The target was a DUF86 domain-containing protein from Methanocaldococcaceae, possibly a single domain of it.

Target sequence: MLWYDTETKELFQTLQVCVDVAMDVVAMLVKDVGLNVEDDYTNIEKLLNHNIITKEEATLLKQYNGLRNAIVHKYDKLNLEVVKEGLKRIDELYEIIIKLIEFYEKVEQ

Starting nanobody, numbered sequentially along the chain: EVQLVESGGGLVQTGDSLRLSCAASGSTFEILPMAWFRQAPGKQRELVARVNLSGDTRYADFAKVRFTISRDTAKQTVYLQMSSLRPEDTAVYYCAVWVGPNRYWGQGTQVTVSS

Here is the predicted structure of the unmutated complex.
């Protein structure tokens, strides 16, 4: 069994939490606009199909959802370099989350 | 280009009813939530009610008993039925709709409730 040092474990947990928040925001928005909530990948597609997010944003969300799922399930060949590369784009994920929260707030505001 | 046309406002007396309408046109994409907001003199604009694509509604506390929002998706029109009007309901009422990533506003319709 492979194990990770404390710093690496914290990086994985940080990524997992960020992606979980993003998927929760996606699901909340799908429900709020009056669409059925399904799995994370399908919910992302629903926002894309209604033009709430761009194709580029949907692609990034799906890539992060896939990375989070790999981390959670501890796949045998999880490549640390892939996780490190994913973390380099975390600001883009954060920008998408903020955009979706602002959309949601406009519906309530 | 999304265009919103509000109607139904006016001067009424305390206790009267009014029905506001807002017709949306010019959208190439499905209209998602539709809503009514109001802005009284010297106050910030506030949500009155909204209705989403599945027909689920949400009301501000002041509106929950006396106002009813509804939509006709085929006509792309949202309504606000206002009953038991009070002078404090005096405001400009604005229609809002969400299409894609954007929210669009109408120009507003004045509702004035006299004693």
């Amino acid at each position: 069994m492979l194990w990770y040092d404390t710093e690496t474990k914290e990086l994985f947990q940080t990524l997992q939490v960020c992606v979980d928040v993003a998927m929760d925001v996606v699901a909340m928005l799908v429900k709020d606009v009056g669409l059925n909530v399904e799995d994370d990948y399908t919910n992302i597609e629903k926002l894309l199909n209604h033009n709430i997010i761009t194709k580029e944003e949907a692609t990034l969300l799906k890539q992060y959802n896939g990375l989070r799922n790999a981390i959670v399930h501890k796949y045998d060949k999880l490549n640390l370099e892939v996780v490190k590369e994913g973390l380099k784009r975390i600001d883009e994920l954060y920008e998408i989350i903020i955009k979706l929260i602002e959309f949601y707030e406009k519906v309530e505001q | 280009e999304v265009q919103l046309v509000e109607s139904g406002g006016g001067l009424v007396q305390t206790g009267d009813s009014l029905r506001l309408s807002c017709a949306a046109s010019g959208s190439t994409f499905e209209i998602l939530p539709m809503a009514w907001f109001r802005q009284a003199p010297g106050k910030q604009r506030e949500l009155v009610a909204r209705v989403n694509l599945s027909g689920d509604t949400r009301y501000a506390d002041f509106a929950k008993v006396r106002f009813t929002i509804s939509r006709d998706t085929a006509k792309q029109t949202v309504y606000l039925q206002m009953s038991s009007l009070r002078p404090e309901d005096t405001a400009v009422y604005y229609c809002a709709v969400w299409v894609g990533p954007n929210r669009y506003w109408g120009q507003g319709t004045q509702v004035t409730v006299s004693s």

Nothing here was measured experimentally; the structures and the effects on binding are all computational predictions.

The first variant changed tryptophan 98 to glutamine and arginine 103 to tyrosine, both in CDR3, and was predicted to be very harmful to binding. No reliable pose emerged. In the starting template, Trp98 lay against the target's helical Phe103, Lys106 and Val107, while Arg103 hydrogen-bonded to the backbone of that lysine. Glutamine offers little of an indole's hydrophobic surface, and tyrosine lacks arginine's flexible reach, so either edit could have been responsible.

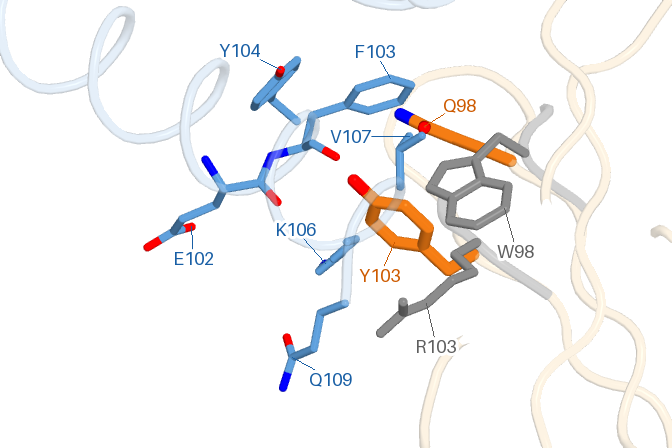
Tryptophan 98 to glutamine and arginine 103 to tyrosine, overlaid on the template pose near target Phe103, Lys106 and Val107, with old side chains gray, new ones orange and target residues blue. Here and below, any dashes link polar atoms that lie close in one sampled model; the text follows the consensus of the predictions, so the two can differ.

Next came leucine 53 to isoleucine in CDR2, again with arginine 103 to tyrosine. The predicted consequence was greatly weakened binding. Leu53 had made a main-chain hydrogen bond with the target's Val33 and touched its Gly34, and the variant could not be placed with confidence. Branching so near the backbone may have disturbed that pairing, although the tyrosine, shared with the previous variant, was also suspect.

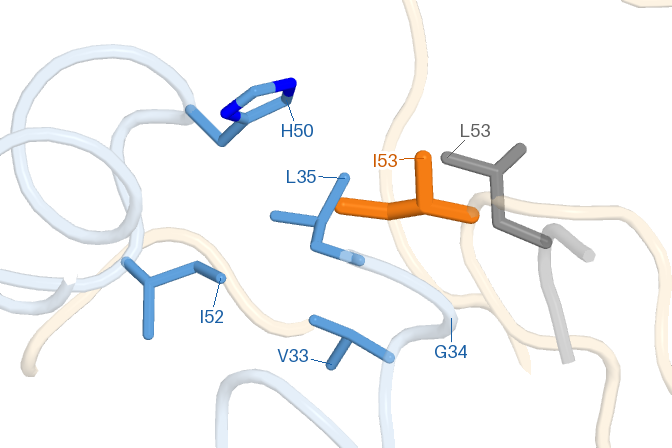
Leucine 53 to isoleucine beside target Val33, Gly34 and Leu35.

With arginine 58 to glycine in CDR2 and glycine 100 to aspartate in CDR3, the complex was expected to be far less stable. Arg58 had formed a salt bridge with the target's Glu108, and Gly100 had just grazed its His50, Asn51, Ile52 and Phe103. The model found no convincing arrangement. Forcing a carboxylate into that partly hydrophobic spot could have been costly, but its effect could not be separated from the loss of the arginine.

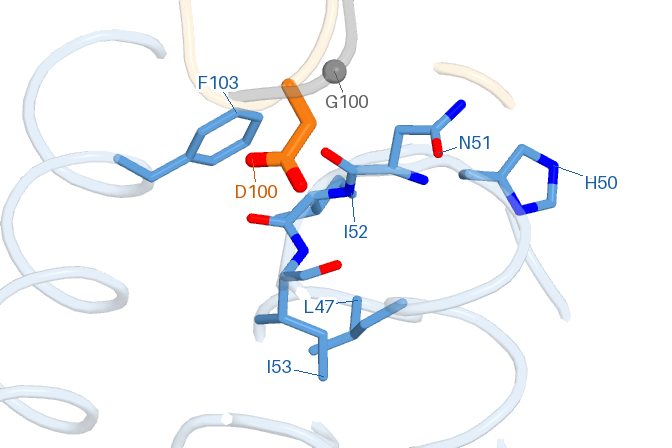
Glycine 100 to aspartate, overlaid on the template pose near target His50, Asn51, Ile52 and Phe103.

For predicted binding, leucine 32 to isoleucine in CDR1 was harmful. The leucine had nestled against the target's Val33, His50 and Ile52. Isoleucine kept Val33 and His50 but no longer reached Ile52, and the binder's neighboring Pro33 also lost touch with target Val33. Since these side chains are isomers, shape probably mattered here, with leucine's more distant branch fitting the patch better.

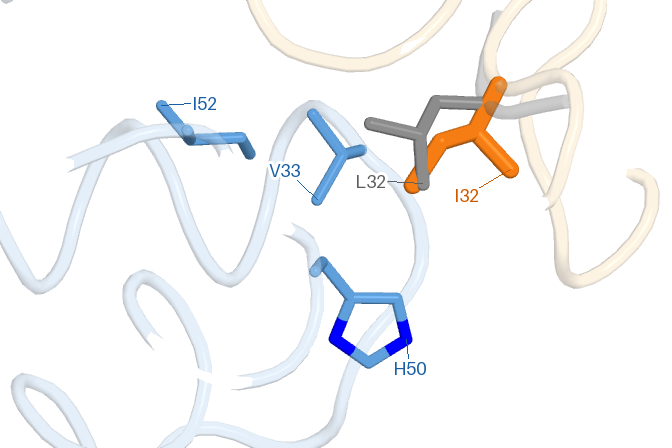
Leucine 32 to isoleucine against target Val33, His50 and Ile52.

The computed consequence of leucine 53 to tyrosine together with proline 101 to leucine, in CDR3, was much weaker binding. Pro101 had only brushed the target's Asn51, Ile52 and Phe103, whereas Leu53 held the main-chain link to its Val33. A bulky ring might have crowded that link, or removing the proline might have loosened CDR3. Without a dependable pose, neither idea could be checked.

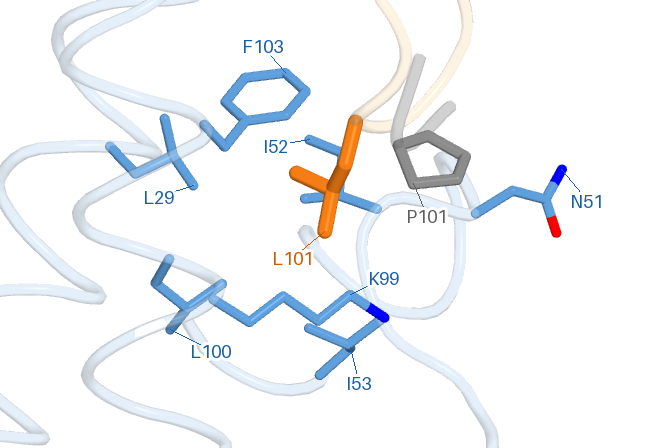
Proline 101 to leucine, overlaid on the template pose near target Asn51, Ile52 and Phe103.

Once the binder acquired asparagine 52 to threonine and leucine 53 to isoleucine, the modelled complex was far less stable. Its geometry was left uncertain. Asn52 had hydrogen-bonded to the backbone of the target's Asp32 and rested against its Val33 and Gly34. Adjacent beta-branched residues may have suited this close approach of CDR2 poorly, and threonine's shorter side chain may not have reached the backbone partner.

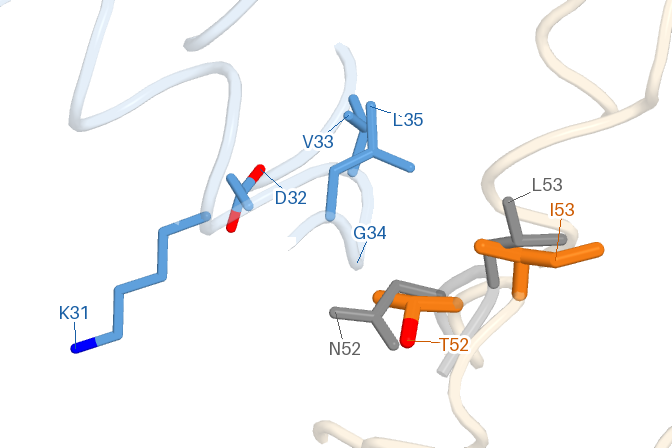
Asparagine 52 to threonine and leucine 53 to isoleucine alongside target Asp32, Val33 and Gly34.

Asparagine 52 to glycine, paired with arginine 58 to phenylalanine, was predicted to do severe harm to binding. Glycine had no amide side chain to offer the backbone of target Asp32, and phenylalanine had no charge to pair with target Glu108. No credible pose remained. Both variants that replaced Asn52 had now fared badly, which hinted that it mattered, though each carried a second edit.

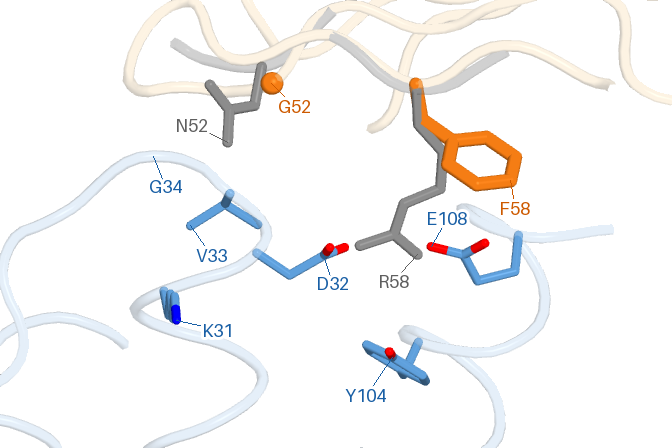
Asparagine 52 to glycine and arginine 58 to phenylalanine, overlaid on the template pose near target Asp32, Val33 and Glu108.

Glutamate 30 to lysine, alone in CDR1, sharply weakened the computed binding. The glutamate had hydrogen-bonded to the target's His50, and with lysine the binder no longer settled into a trustworthy position. A carboxylate can accept a hydrogen bond from histidine, whereas a charged lysine can only donate, so the reversal plausibly spoiled the local pairing.

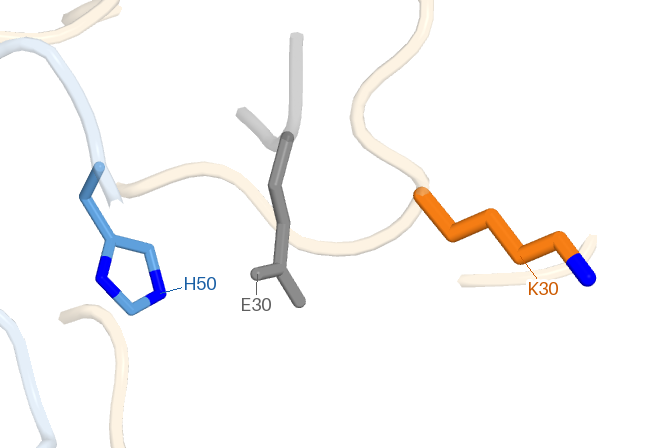
Glutamate 30 to lysine, overlaid on the template pose near target His50.

With phenylalanine 29 to isoleucine, also in CDR1, the complex was expected to be less stable. Both side chains touched Asn51 in a loop of the target, so the contacts did not explain the difference. The flat ring may simply have covered the asparagine better.

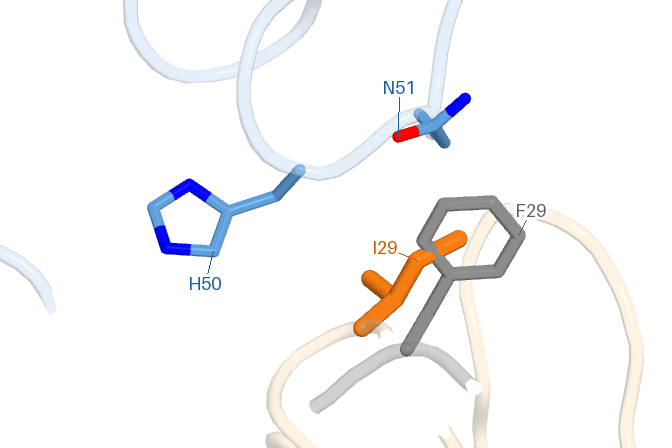
Phenylalanine 29 to isoleucine beside target His50 and Asn51.

In the predictions, arginine 50 to serine in CDR2 was very damaging to binding. Arg50 had formed a salt bridge with the target's Asp32, hydrogen-bonded to that residue's backbone and leaned on target Val107. Serine, short and uncharged, could hardly span those two helices, and the variant yielded no well-defined complex. As a lone edit, it argued directly for a long, basic side chain here.

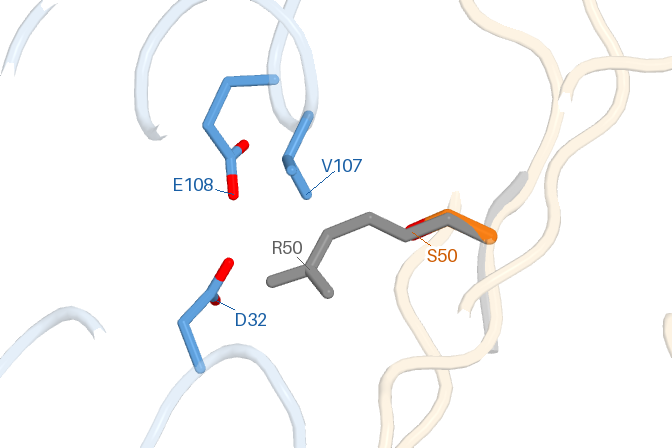
Arginine 50 to serine, overlaid on the template pose near target Asp32, Val107 and Glu108.

Arginine 58 to glutamate came with glycine 100 to asparagine, and the predicted result was greatly weakened binding. The docking was again unreliable. The first edit put a negative charge where the arginine had paired with target Glu108, inviting repulsion. The second added a side chain where glycine had skimmed the target's His50, Asn51, Ile52 and Phe103, and may have crowded them.

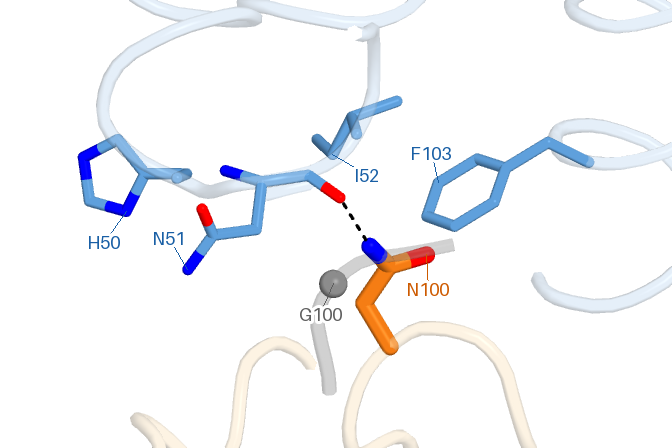
Glycine 100 to asparagine near target His50, Asn51, Ile52 and Phe103.

Given serine 54 to glutamate in CDR2 and glycine 100 to leucine, the computed complex was much less stable. Ser54 had sat against the target's Gly34, but where the new residues lay could not be established. Acidic, neutral polar and hydrophobic replacements for Gly100 had now all accompanied large losses. That suggested a lack of room or a need for glycine's backbone freedom, although none was tested alone.

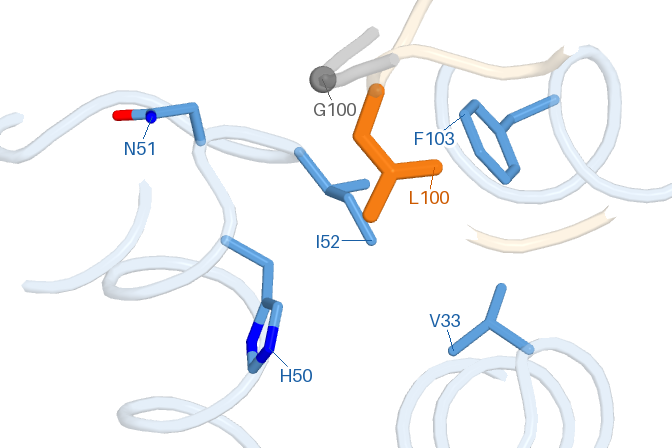
Glycine 100 to leucine, overlaid on the template pose near target His50, Asn51, Ile52 and Phe103.

For binding, arginine 58 to valine with proline 101 to tyrosine was predicted to be beneficial, and this variant became the template. Where proline had scarcely met the target, Tyr101 lay against its Ile52, Lys99, Phe103 and Lys106. It also made a main-chain hydrogen bond with target Asn51 and further hydrogen bonds involving the Lys99 backbone and Lys106. Unlike proline, tyrosine has a backbone NH to donate, as well as a broad ring and a hydroxyl.

Val58 made no lasting contact, so the binder evidently could do without that position's salt bridge to Glu108. Elsewhere, the binder's Pro33 and Arg50 picked up target Tyr104, while Phe37, Arg50 and Trp98 lost contact with the target's Gln109, Val107 and Lys106, respectively. The tyrosine looked the likelier source of the gain, but the edits were never separated.

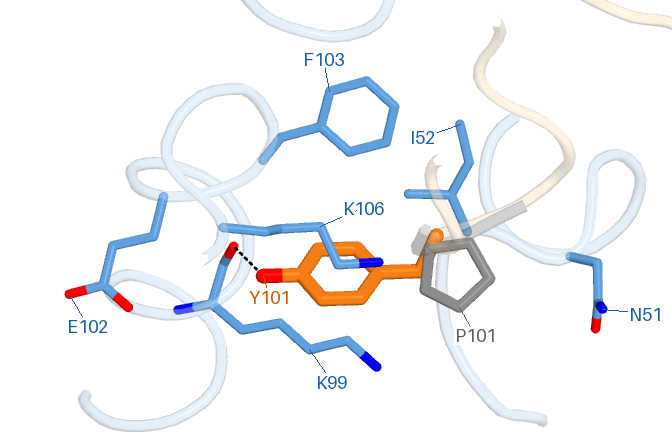
Proline 101 to tyrosine among target Asn51, Ile52, Lys99, Phe103 and Lys106.

On the new template, the predicted consequence of glutamate 30 to threonine and leucine 53 to lysine was far weaker binding. Glu30 was by then only marginally in touch with target His50, while Leu53 still paired with the backbone of target Val33 and touched Gly34. No secure pose was found. The lysine may have been the larger problem, since every variant replacing Leu53 had suffered, but always in company with another edit.

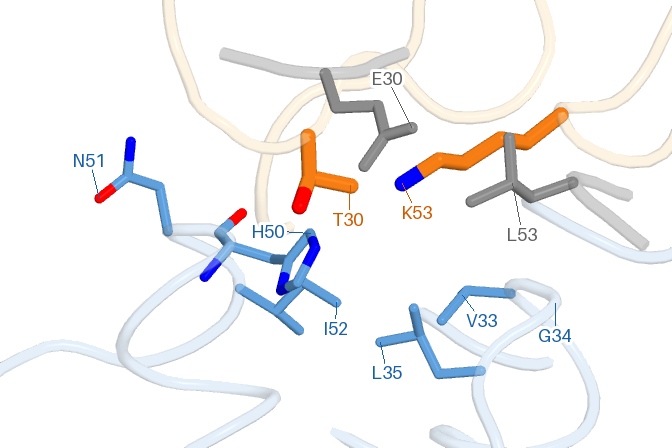
Glutamate 30 to threonine and leucine 53 to lysine near target Val33, Gly34 and His50.

With proline 33 to leucine in CDR1, the complex was expected to be more stable, and the edit joined the template. Proline had touched the target's Val33 and Tyr104; leucine kept Val33 and exchanged Tyr104 for Val107, probably filling the hydrophobic space between the valines better. The framework also engaged, with Phe37 meeting target Glu108 and Gln109, and Leu47 meeting Glu108. Against that, the binder gave up the contacts of Arg50 with target Tyr104 and Leu53 with target Gly34, along with a hydrogen bond from Trp98 to the target's Phe103 backbone.

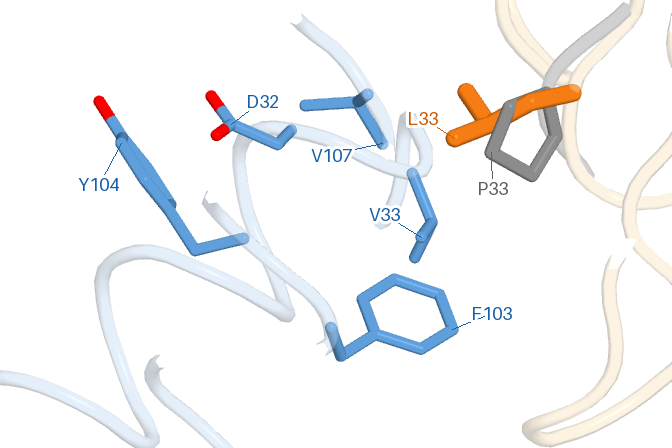
Proline 33 to leucine near target Val33, Tyr104 and Val107.

Arginine 103 to valine was computed to be harmful to binding. Valine still touched the target's Lys106 but could not make arginine's hydrogen bond to its backbone. The binder's Tyr101 gained contact with that lysine, yet Leu47 left target Glu108 and Arg50 lost its hydrogen bond to the backbone of target Val107. The arginine therefore seemed to help secure the end of this helix, consistent with the losses in both variants carrying tyrosine at this position.

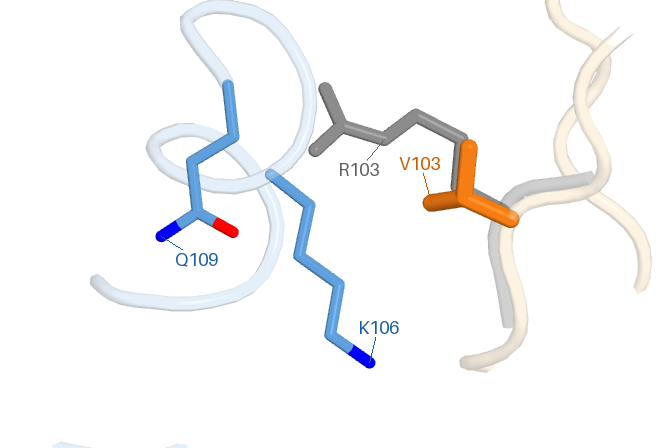
Arginine 103 to valine near target Lys106 and Gln109.

The best design overall carried proline 33 to leucine, arginine 58 to valine and proline 101 to tyrosine. It had a confidently modelled interface and was predicted to bind far better than the starting nanobody.

Final sequence: EVQLVESGGGLVQTGDSLRLSCAASGSTFEILLMAWFRQAPGKQRELVARVNLSGDTVYADFAKVRFTISRDTAKQTVYLQMSSLRPEDTAVYYCAVWVGYNRYWGQGTQVTVSS

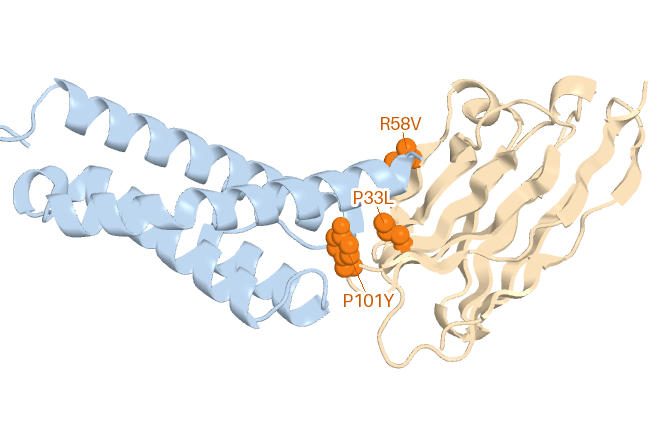
The whole final complex, with the target pale blue, the binder pale orange and the side chains that differ from the start as orange spheres.

Taken together, the predictions favored hydrophobic side chains of the right shape over the target's Val33, Ile52, Phe103 and Val107. On the binder, that meant leucines at 32 and 33, tryptophan at 98 and tyrosine at 101, with phenylalanine at 29 covering target Asn51. They also favored hydrogen bonds to exposed target backbone: Asn52 and Leu53 to the target's Asp32 and Val33, Tyr101 to its Asn51 and Lys99, and Arg103 to its Lys106. Binder position 50 called for arginine, which in the final model had switched to a salt bridge with target Glu108 and a hydrogen bond to the Val107 backbone. Position 58 needed no charge, at least alongside Tyr101.

The clearest things to avoid in the binder, each tested alone, were serine at 50, lysine at 30, isoleucine at 29 or 32, and valine at 103. On the weaker evidence of paired edits, the predictions also favored leaving Asn52, Leu53, Ser54, Trp98 and Gly100 as they were.